# An antibody Fv against a Sulfuricurvum endonuclease

The target, an endonuclease from Sulfuricurvum: MKSSEKAYTLYILKCSDDTYYTGIAVDIEKRLNEHNTSEKGAKYTRSRRPVILMYSETCTDKSTALKRELAIKRMKRAQKEALWTCG

The starting Fv, with heavy (H:) and light (L:) chains each numbered sequentially: VH: QVQLQQSGPRLVRPSQTLSLTCAISGDSINRPNYAWSWIRQSPSRGLEWLGRTSYVRRWQNDYAVSVKSRITVNPDTSRNQFTLQLNSVTPEDTALYYCARGLFVRGRRIILGARYWGQGTLVTVSS VL: QSALTQPASVSGSPGQSITISCTGTSSDVGNLDGVNWYQQHPDKAPKVLLYEGMMRASGVSSRFSGSKSGNTASLTISGLQAEDQADYHCSSDTSSNSLVFGGGTKLTVL

Predicted structure:
Amino acid sequence: MKSSEKAYTLYILKCSDDTYYTGIAVDIEKRLNEHNTSEKGAKYTRSRRPVILMYSETCTDKSTALKRELAIKRMKRAQKEALWTCG
Amino acid sequence: QVQLQQSGPRLVRPSQTLSLTCAISGDSINRPNYAWSWIRQSPSRGLEWLGRTSYVRRWQNDYAVSVKSRITVNPDTSRNQFTLQLNSVTPEDTALYYCARGLFVRGRRIILGARYWGQGTLVTVSS
Amino acid sequence: QSALTQPASVSGSPGQSITISCTGTSSDVGNLDGVNWYQQHPDKAPKVLLYEGMMRASGVSSRFSGSKSGNTASLTISGLQAEDQADYHCSSDTSSNSLVFGGGTKLTVL
């Protein structure tokens, strides 16, 4: 297998307007900082700062992370919240 | 660039309180999703996590069972620093003390390891 | 005794691969949640290499890789180099909202 595959972190942020944002990143700490302080943050989160990291999980490659991201975006709010509240 | 700078005494007498300070530059201690930890290292015990203060939506503390009756870790947001107080020290508390910061998520307790460390302070507890 | 067990020492020659194990010995750490690996050179603070068992920290060489199976996490260093000579520590979260370190492994490059 190619060593060029990178692990990705799938994450969920809580925005200042109490909405959730789902994304993926190679370096979640750097990405979180971008969401909160930089012009490189997503348009959605830049207008809803500060954002707080609520959930993350490690995915072995980008394809897996993208599939997981899509699955989470289809979840209802309570299903997302169950990911970090034990159920 | 985030940096952690330690200060405090290097010699403490038995039964006294060990107090250390970790000053933060390049970032705010109020930034959510970080844990601010104290970790010590000795030849007999290796690396030993003592405790942390963490901020996600409120400040919360967690302490190692071995020291929880004697330890306090406090943020000082006005000075952008956090402190260690370890009461009633004995010679077995002699160690190299580090402060450290890592990413923190309360619910899953995801900690990305301590990416930033202070320079270390060797504290000797002796008469 | 630490709840995480590491070999006291390992050695290898330049160019070889070596593996350092980290085994949970109690129920508090049995699932090895949140395993981190640190490298420590003499007189320096530890430097994080891997987190979550396999995620490489920014700037860390792809020669460092990690895996977990059951109650054992492993750090593998491929293409061993002289500067890899150091102490290596694992850590794990516990079920009681604390963190424990393994006893450390001294790697000697021959």

All structures and binding outcomes here come from computation, not from measurement.

## The surface around target E29 and I52

What does H:R115H do to a CDR-H3 arginine that forms salt bridges with target D27 and E29? Predicted binding is reduced, so the starting Fv remains the working design. The histidine hydrogen-bonds to E29, but the salt bridges disappear. A shorter, mostly neutral side chain is probably a poorer partner for this acidic patch.

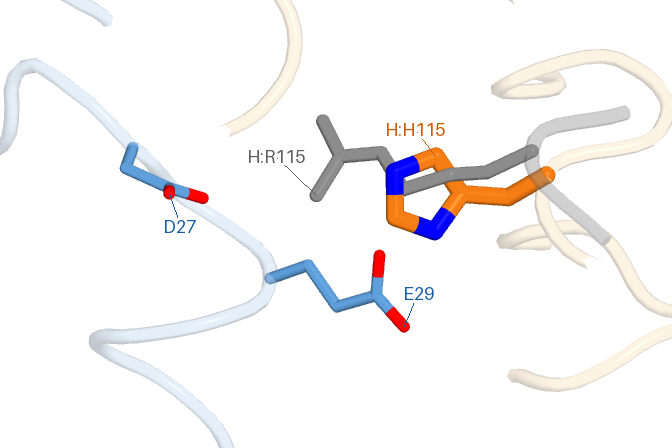
H:R115H beside target D27 and E29, with the old side chain in gray, the new one in orange and target residues in blue. Dashes in these pictures mark polar contacts in a single prediction; a bond that most other predictions lack is treated as absent in the text.

How does H:P32G/H:Y34W/H:I110F fare, given that the proline rests on target I52, the tyrosine hydrogen-bonds to E29 and the isoleucine only grazes S56? The calculation disfavors it. Glycine loses the I52 contact, tryptophan lies against E29 without a hydrogen bond, and phenylalanine stays peripheral. The missing hydroxyl or a more flexible CDR-H1 could be responsible, but the trial does not separate them.

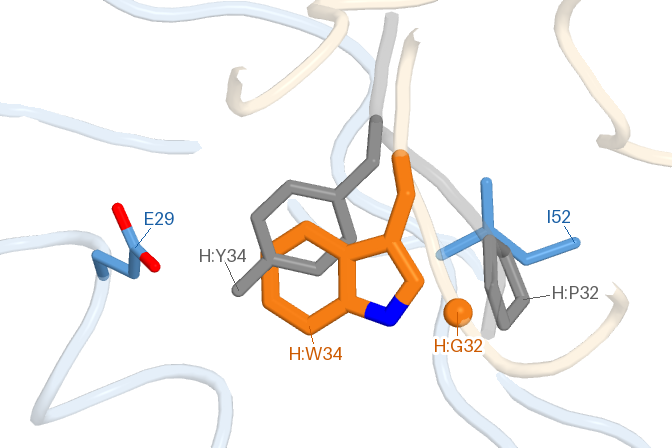
H:Y34W and H:P32G with target E29 and I52.

## CDR-L2 and the heavy-chain loops

What follows from H:V56Y/L:E52L/L:M55E? The valine and glutamate hardly reach target I52 and T58, respectively, while the methionine sits against A7 and T58. Predicted binding is improved, and this variant becomes the working design.

H:Y56 now packs against target I52, and L:L52 against S56 and E57. L:E55 hydrogen-bonds to target T9 and the I28 backbone, although it lies near the like-charged D27. Turning marginal contacts into closer ones plausibly helps, but no single edit can take the credit.

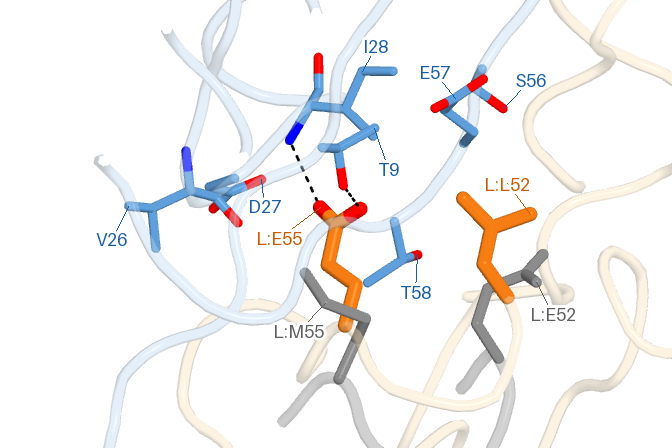
L:M55E and L:E52L with target T9, V26 to I28 and S56 to T58.

Where does H:N33D/L:E55Q/L:S58G rank? The asparagine hydrogen-bonds to the target backbone at V51 and L53, the glutamate bonds to T9 and I28, and the serine brushes D27. The variant is expected to be a weaker binder and is set aside.

H:D33 trades its backbone bonds for a bond to target N36. L:Q55 keeps T9 and reaches the backbone of A7 and V26, while L:G58 makes no lasting contact. An aspartate side chain cannot donate hydrogen bonds to backbone carbonyls as asparagine can, which may account for part of the loss.

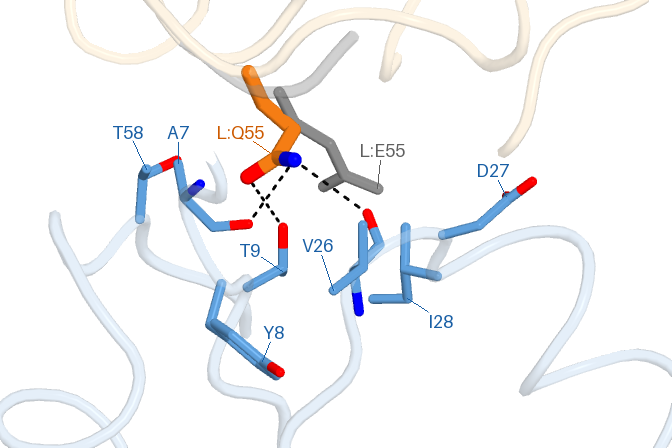
L:E55Q with target A7 to T9, V26 to I28 and T58.

What is the effect of H:Y34R/H:G107M/L:Y51N? In the working design, H:Y34 hydrogen-bonds to target E29, H:G107 bonds backbone to backbone with target M54, and the framework residue L:Y51 just reaches E29. Predicted affinity is much lower. Neither the arginine nor the asparagine holds a contact, and the methionine lies against target M54 and W84 without the backbone bond. Lost hydrogen bonding in both heavy-chain loops is a likely cause.

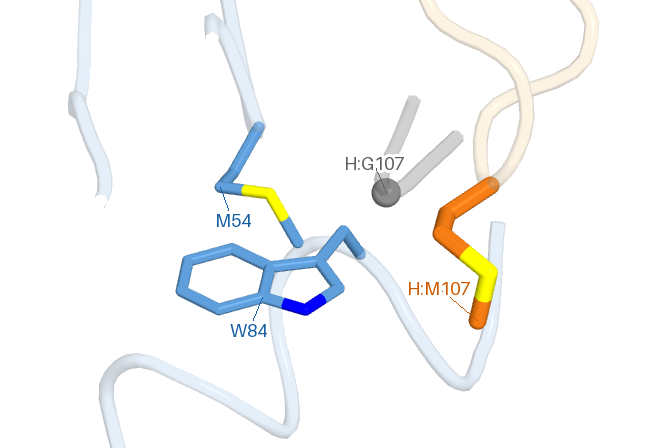
H:G107M with target M54 and W84.

How does CDR-L2 respond to L:L52E/L:M54S/L:E55K? The leucine contacts target S56 and E57, the methionine covers T58 and T60, and the glutamate bonds to T9 and the I28 backbone. The combination is predicted to be strongly deleterious.

L:E52 hydrogen-bonds to target T58 and L:K55 to T9, but L:S54 falls out of contact. The whole Fv shifts, and the heavy chain loses hydrogen bonds to target V51 and E29. Removing the methionine or reversing the charge at L:55 may unsettle the fit well beyond this loop.

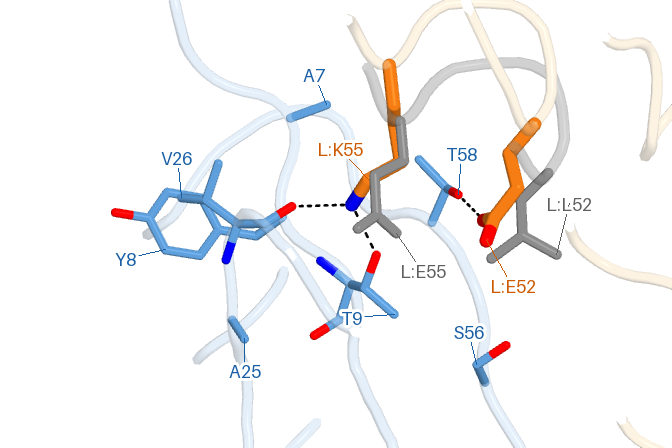
L:E55K and L:L52E with target A7 to T9, A25, V26, S56 and T58.

## CDR-H3 along the target strand

What happens with H:Y34H/H:R106H/H:G107Y? The tyrosine bonds to target E29, the arginine lies across I52 and M54, and the backbones of H:R106 and H:G107 pair with target L53 and M54. Predicted binding is greatly reduced. The calculation cannot place this Fv reliably, so there are no new contacts to interpret. Disturbed backbone pairing is one possible cause.

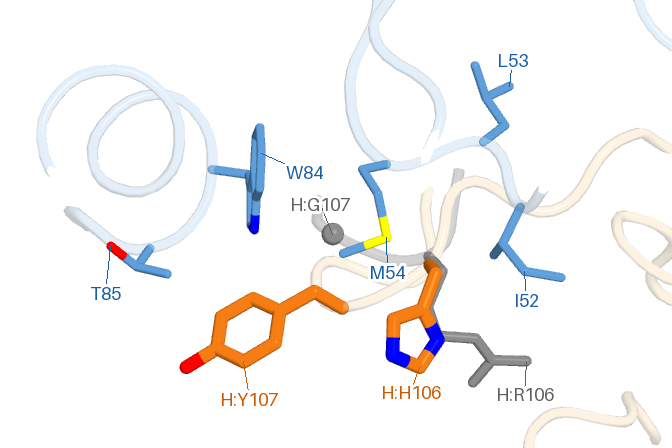
H:R106H and H:G107Y with target I52 to M54, W84 and T85.

What about H:R106Q alone, at the same arginine over target I52 and M54? The calculation favors it, and the edit joins the working design. Glutamine keeps both the packing and the backbone bond to L53, so the contacts do not explain the gain. A neutral side chain may simply be easier to hold against this hydrophobic surface than a charged one.

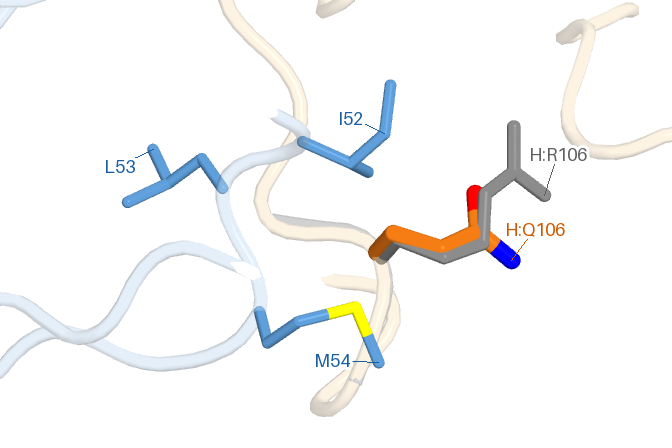
H:R106Q with target I52, L53 and M54.

How does H:R108I fare, replacing an arginine that leans on target Y55 and W84? It is expected to be a far weaker binder, and no dependable bound structure emerges. Arginine can lay its long chain and flat, charged end against aromatic rings, which a short, branched isoleucine probably cannot imitate. A hydrophobic surface does not always call for a hydrophobic replacement.

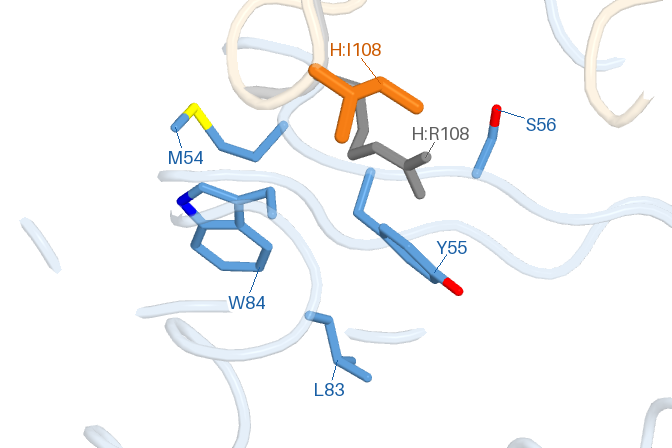
H:R108I with target M54 to S56, L83 and W84.

What comes of H:F104W/H:G107Y/H:R115H? The glycine has its backbone bond to target M54, while the phenylalanine and arginine only skim L53 and E29 in the current working design. The calculation strongly disfavors the set.

H:W104 stays marginal, H:H115 rests on target E29, and H:Y107 exchanges the backbone bond for packing against target M54 and W84. H:Y34 also loses its hold on E29. The pattern resembles that seen with H:G107M and points toward the glycine, though the other edits may contribute.

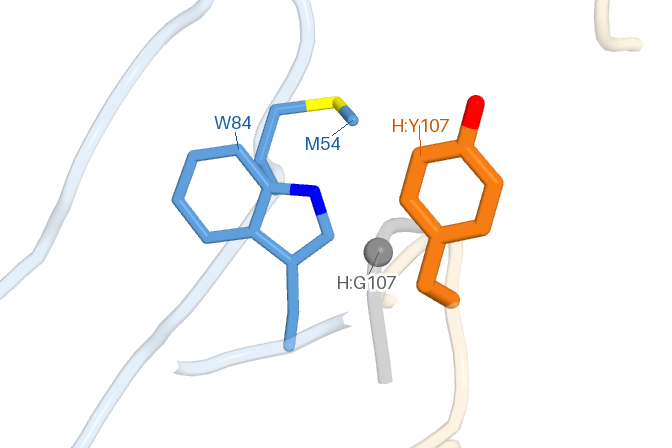
H:G107Y with target M54 and W84.

Where does H:R57E/H:G107L/L:E55L fall? The arginine sits near the like-charged target K14, the glycine pairs with M54, and the glutamate bonds to T9 and I28 while lying close to D27. Predicted affinity is lower.

H:E57 finds no steady partner, H:L107 meets target M54 and W84, and L:L55 settles against A7, Y8 and T58. Relieving the charge repulsion and adding packing apparently do not repay the lost hydrogen bonds.

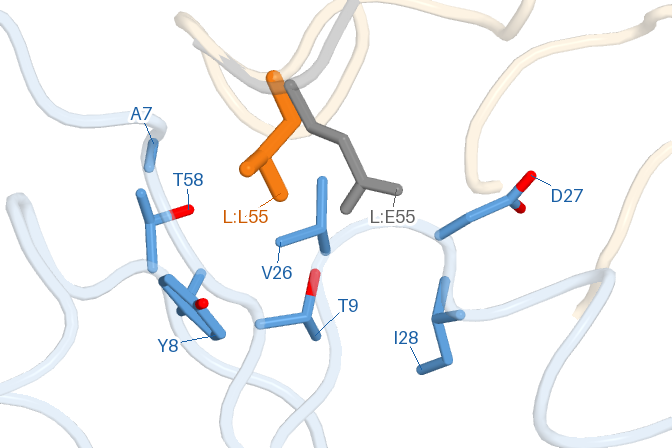
L:E55L with target A7 to T9, V26 to I28 and T58.

What does H:G107L do by itself, at the glycine paired with the backbone of target M54? Predicted binding is sharply reduced. Leucine contacts target M54 and W84, but the backbone bond is gone, just as with methionine and tyrosine. This time the loss belongs to one edit. Glycine probably permits a backbone shape or a close approach that these larger residues prevent.

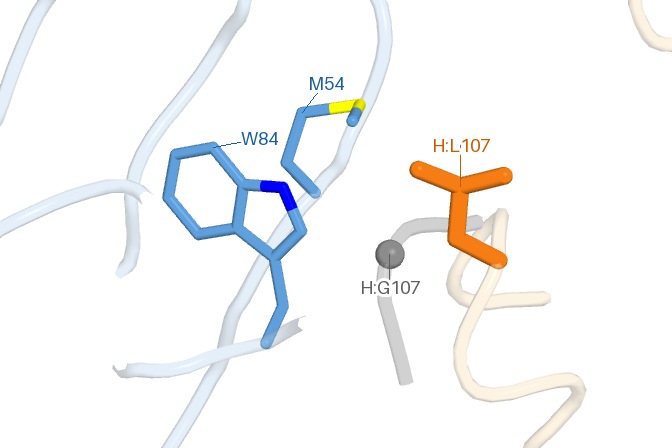
H:G107L with target M54 and W84.

## The light chain at target E29 and T58

How does L:Y51R/L:L52E/L:E55A compare? The tyrosine is at the fringe of target E29, the leucine rests on S56, and the glutamate bonds to T9 and I28 near D27. The set is predicted to be beneficial and is carried into the working design.

L:R51 forms a salt bridge with target E29, which H:Y34 now releases. L:E52, the starting residue restored, hydrogen-bonds to target S56 and to the side chain and backbone of T58. L:A55 makes little contact but puts no negative charge beside D27. Better polar and charge matching across the group may explain the gain.

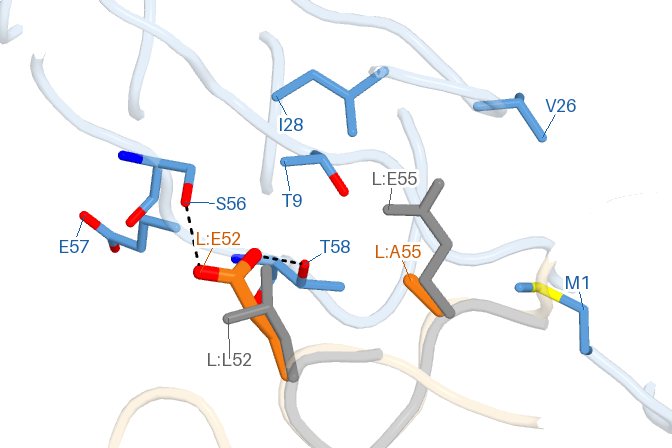
L:L52E and L:E55A with target M1, T9, V26, I28 and S56 to T58.

What results from H:F104L/L:E52I/L:S58D? The glutamate holds its hydrogen bonds to target S56 and T58, while the phenylalanine and serine lightly touch L53 and D27. Predicted binding is essentially unchanged, and the working design stays as it is.

H:L104 remains peripheral, and L:I52 replaces hydrogen bonds with packing against target E57 and T58. L:D58 gains a salt bridge to K30 and a backbone hydrogen bond to D27, but also approaches the charge of D27. These gains and losses may cancel.

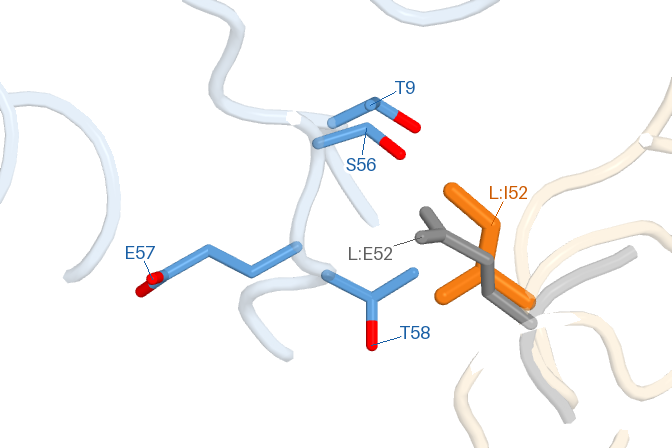
L:E52I with target T9, S56, E57 and T58.

What does L:R51T do, at the arginine that forms a salt bridge with target E29? It is predicted to be about neutral, and the arginine is retained. Threonine makes no stable contact, but H:R115 forms a salt bridge with target D27 and H:L112 meets I28. Either these compensate or the bridge from L:R51 contributes little, so that bridge should not be assumed to explain the earlier gain.

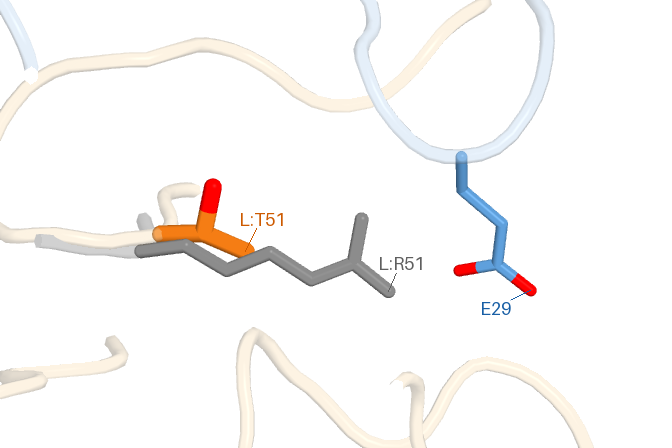
L:R51T with target E29.

## The whole interface

The best design of the series differs from the start by H:V56Y/H:R106Q/L:Y51R/L:M55A. Its predicted affinity is much higher, and its interface is modelled with confidence.

Its sequence: VH: QVQLQQSGPRLVRPSQTLSLTCAISGDSINRPNYAWSWIRQSPSRGLEWLGRTSYYRRWQNDYAVSVKSRITVNPDTSRNQFTLQLNSVTPEDTALYYCARGLFVQGRRIILGARYWGQGTLVTVSS VL: QSALTQPASVSGSPGQSITISCTGTSSDVGNLDGVNWYQQHPDKAPKVLLREGMARASGVSSRFSGSKSGNTASLTISGLQAEDQADYHCSSDTSSNSLVFGGGTKLTVL

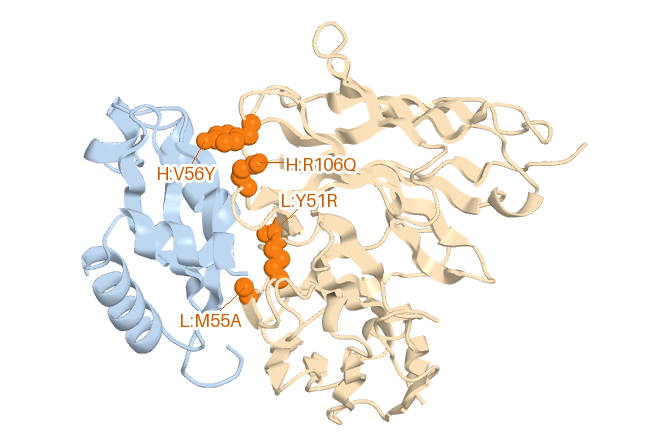
The final complex, with the target in pale blue, the Fv in pale orange and side chains that differ from the start as orange spheres.

The predictions favor a binder whose CDR-H3 pairs with the target backbone at L53 and M54. Single edits give the clearest guidance: glycine at H:107, glutamine over arginine at H:106, and arginine over isoleucine at H:108, against target Y55 and W84. H:L103 and H:V105 add hydrophobic packing along the same strand. Grouped edits suggest, less firmly, an aromatic residue at H:56 for target I52 and an amide at H:33 for the target backbone.

At the acidic patch, the favored designs keep H:R101 paired with target E29, and arginine is preferred to histidine at H:115, while the charge at L:51 appears dispensable. Near target T58, they retain methionine at L:54 and accept either hydrogen bonding or aliphatic packing at L:52, depending on its neighbors. A small, neutral residue suffices at L:55.

Above all, the predictions argue against bulk at H:107, where every larger side chain tried gains packing at the expense of backbone pairing.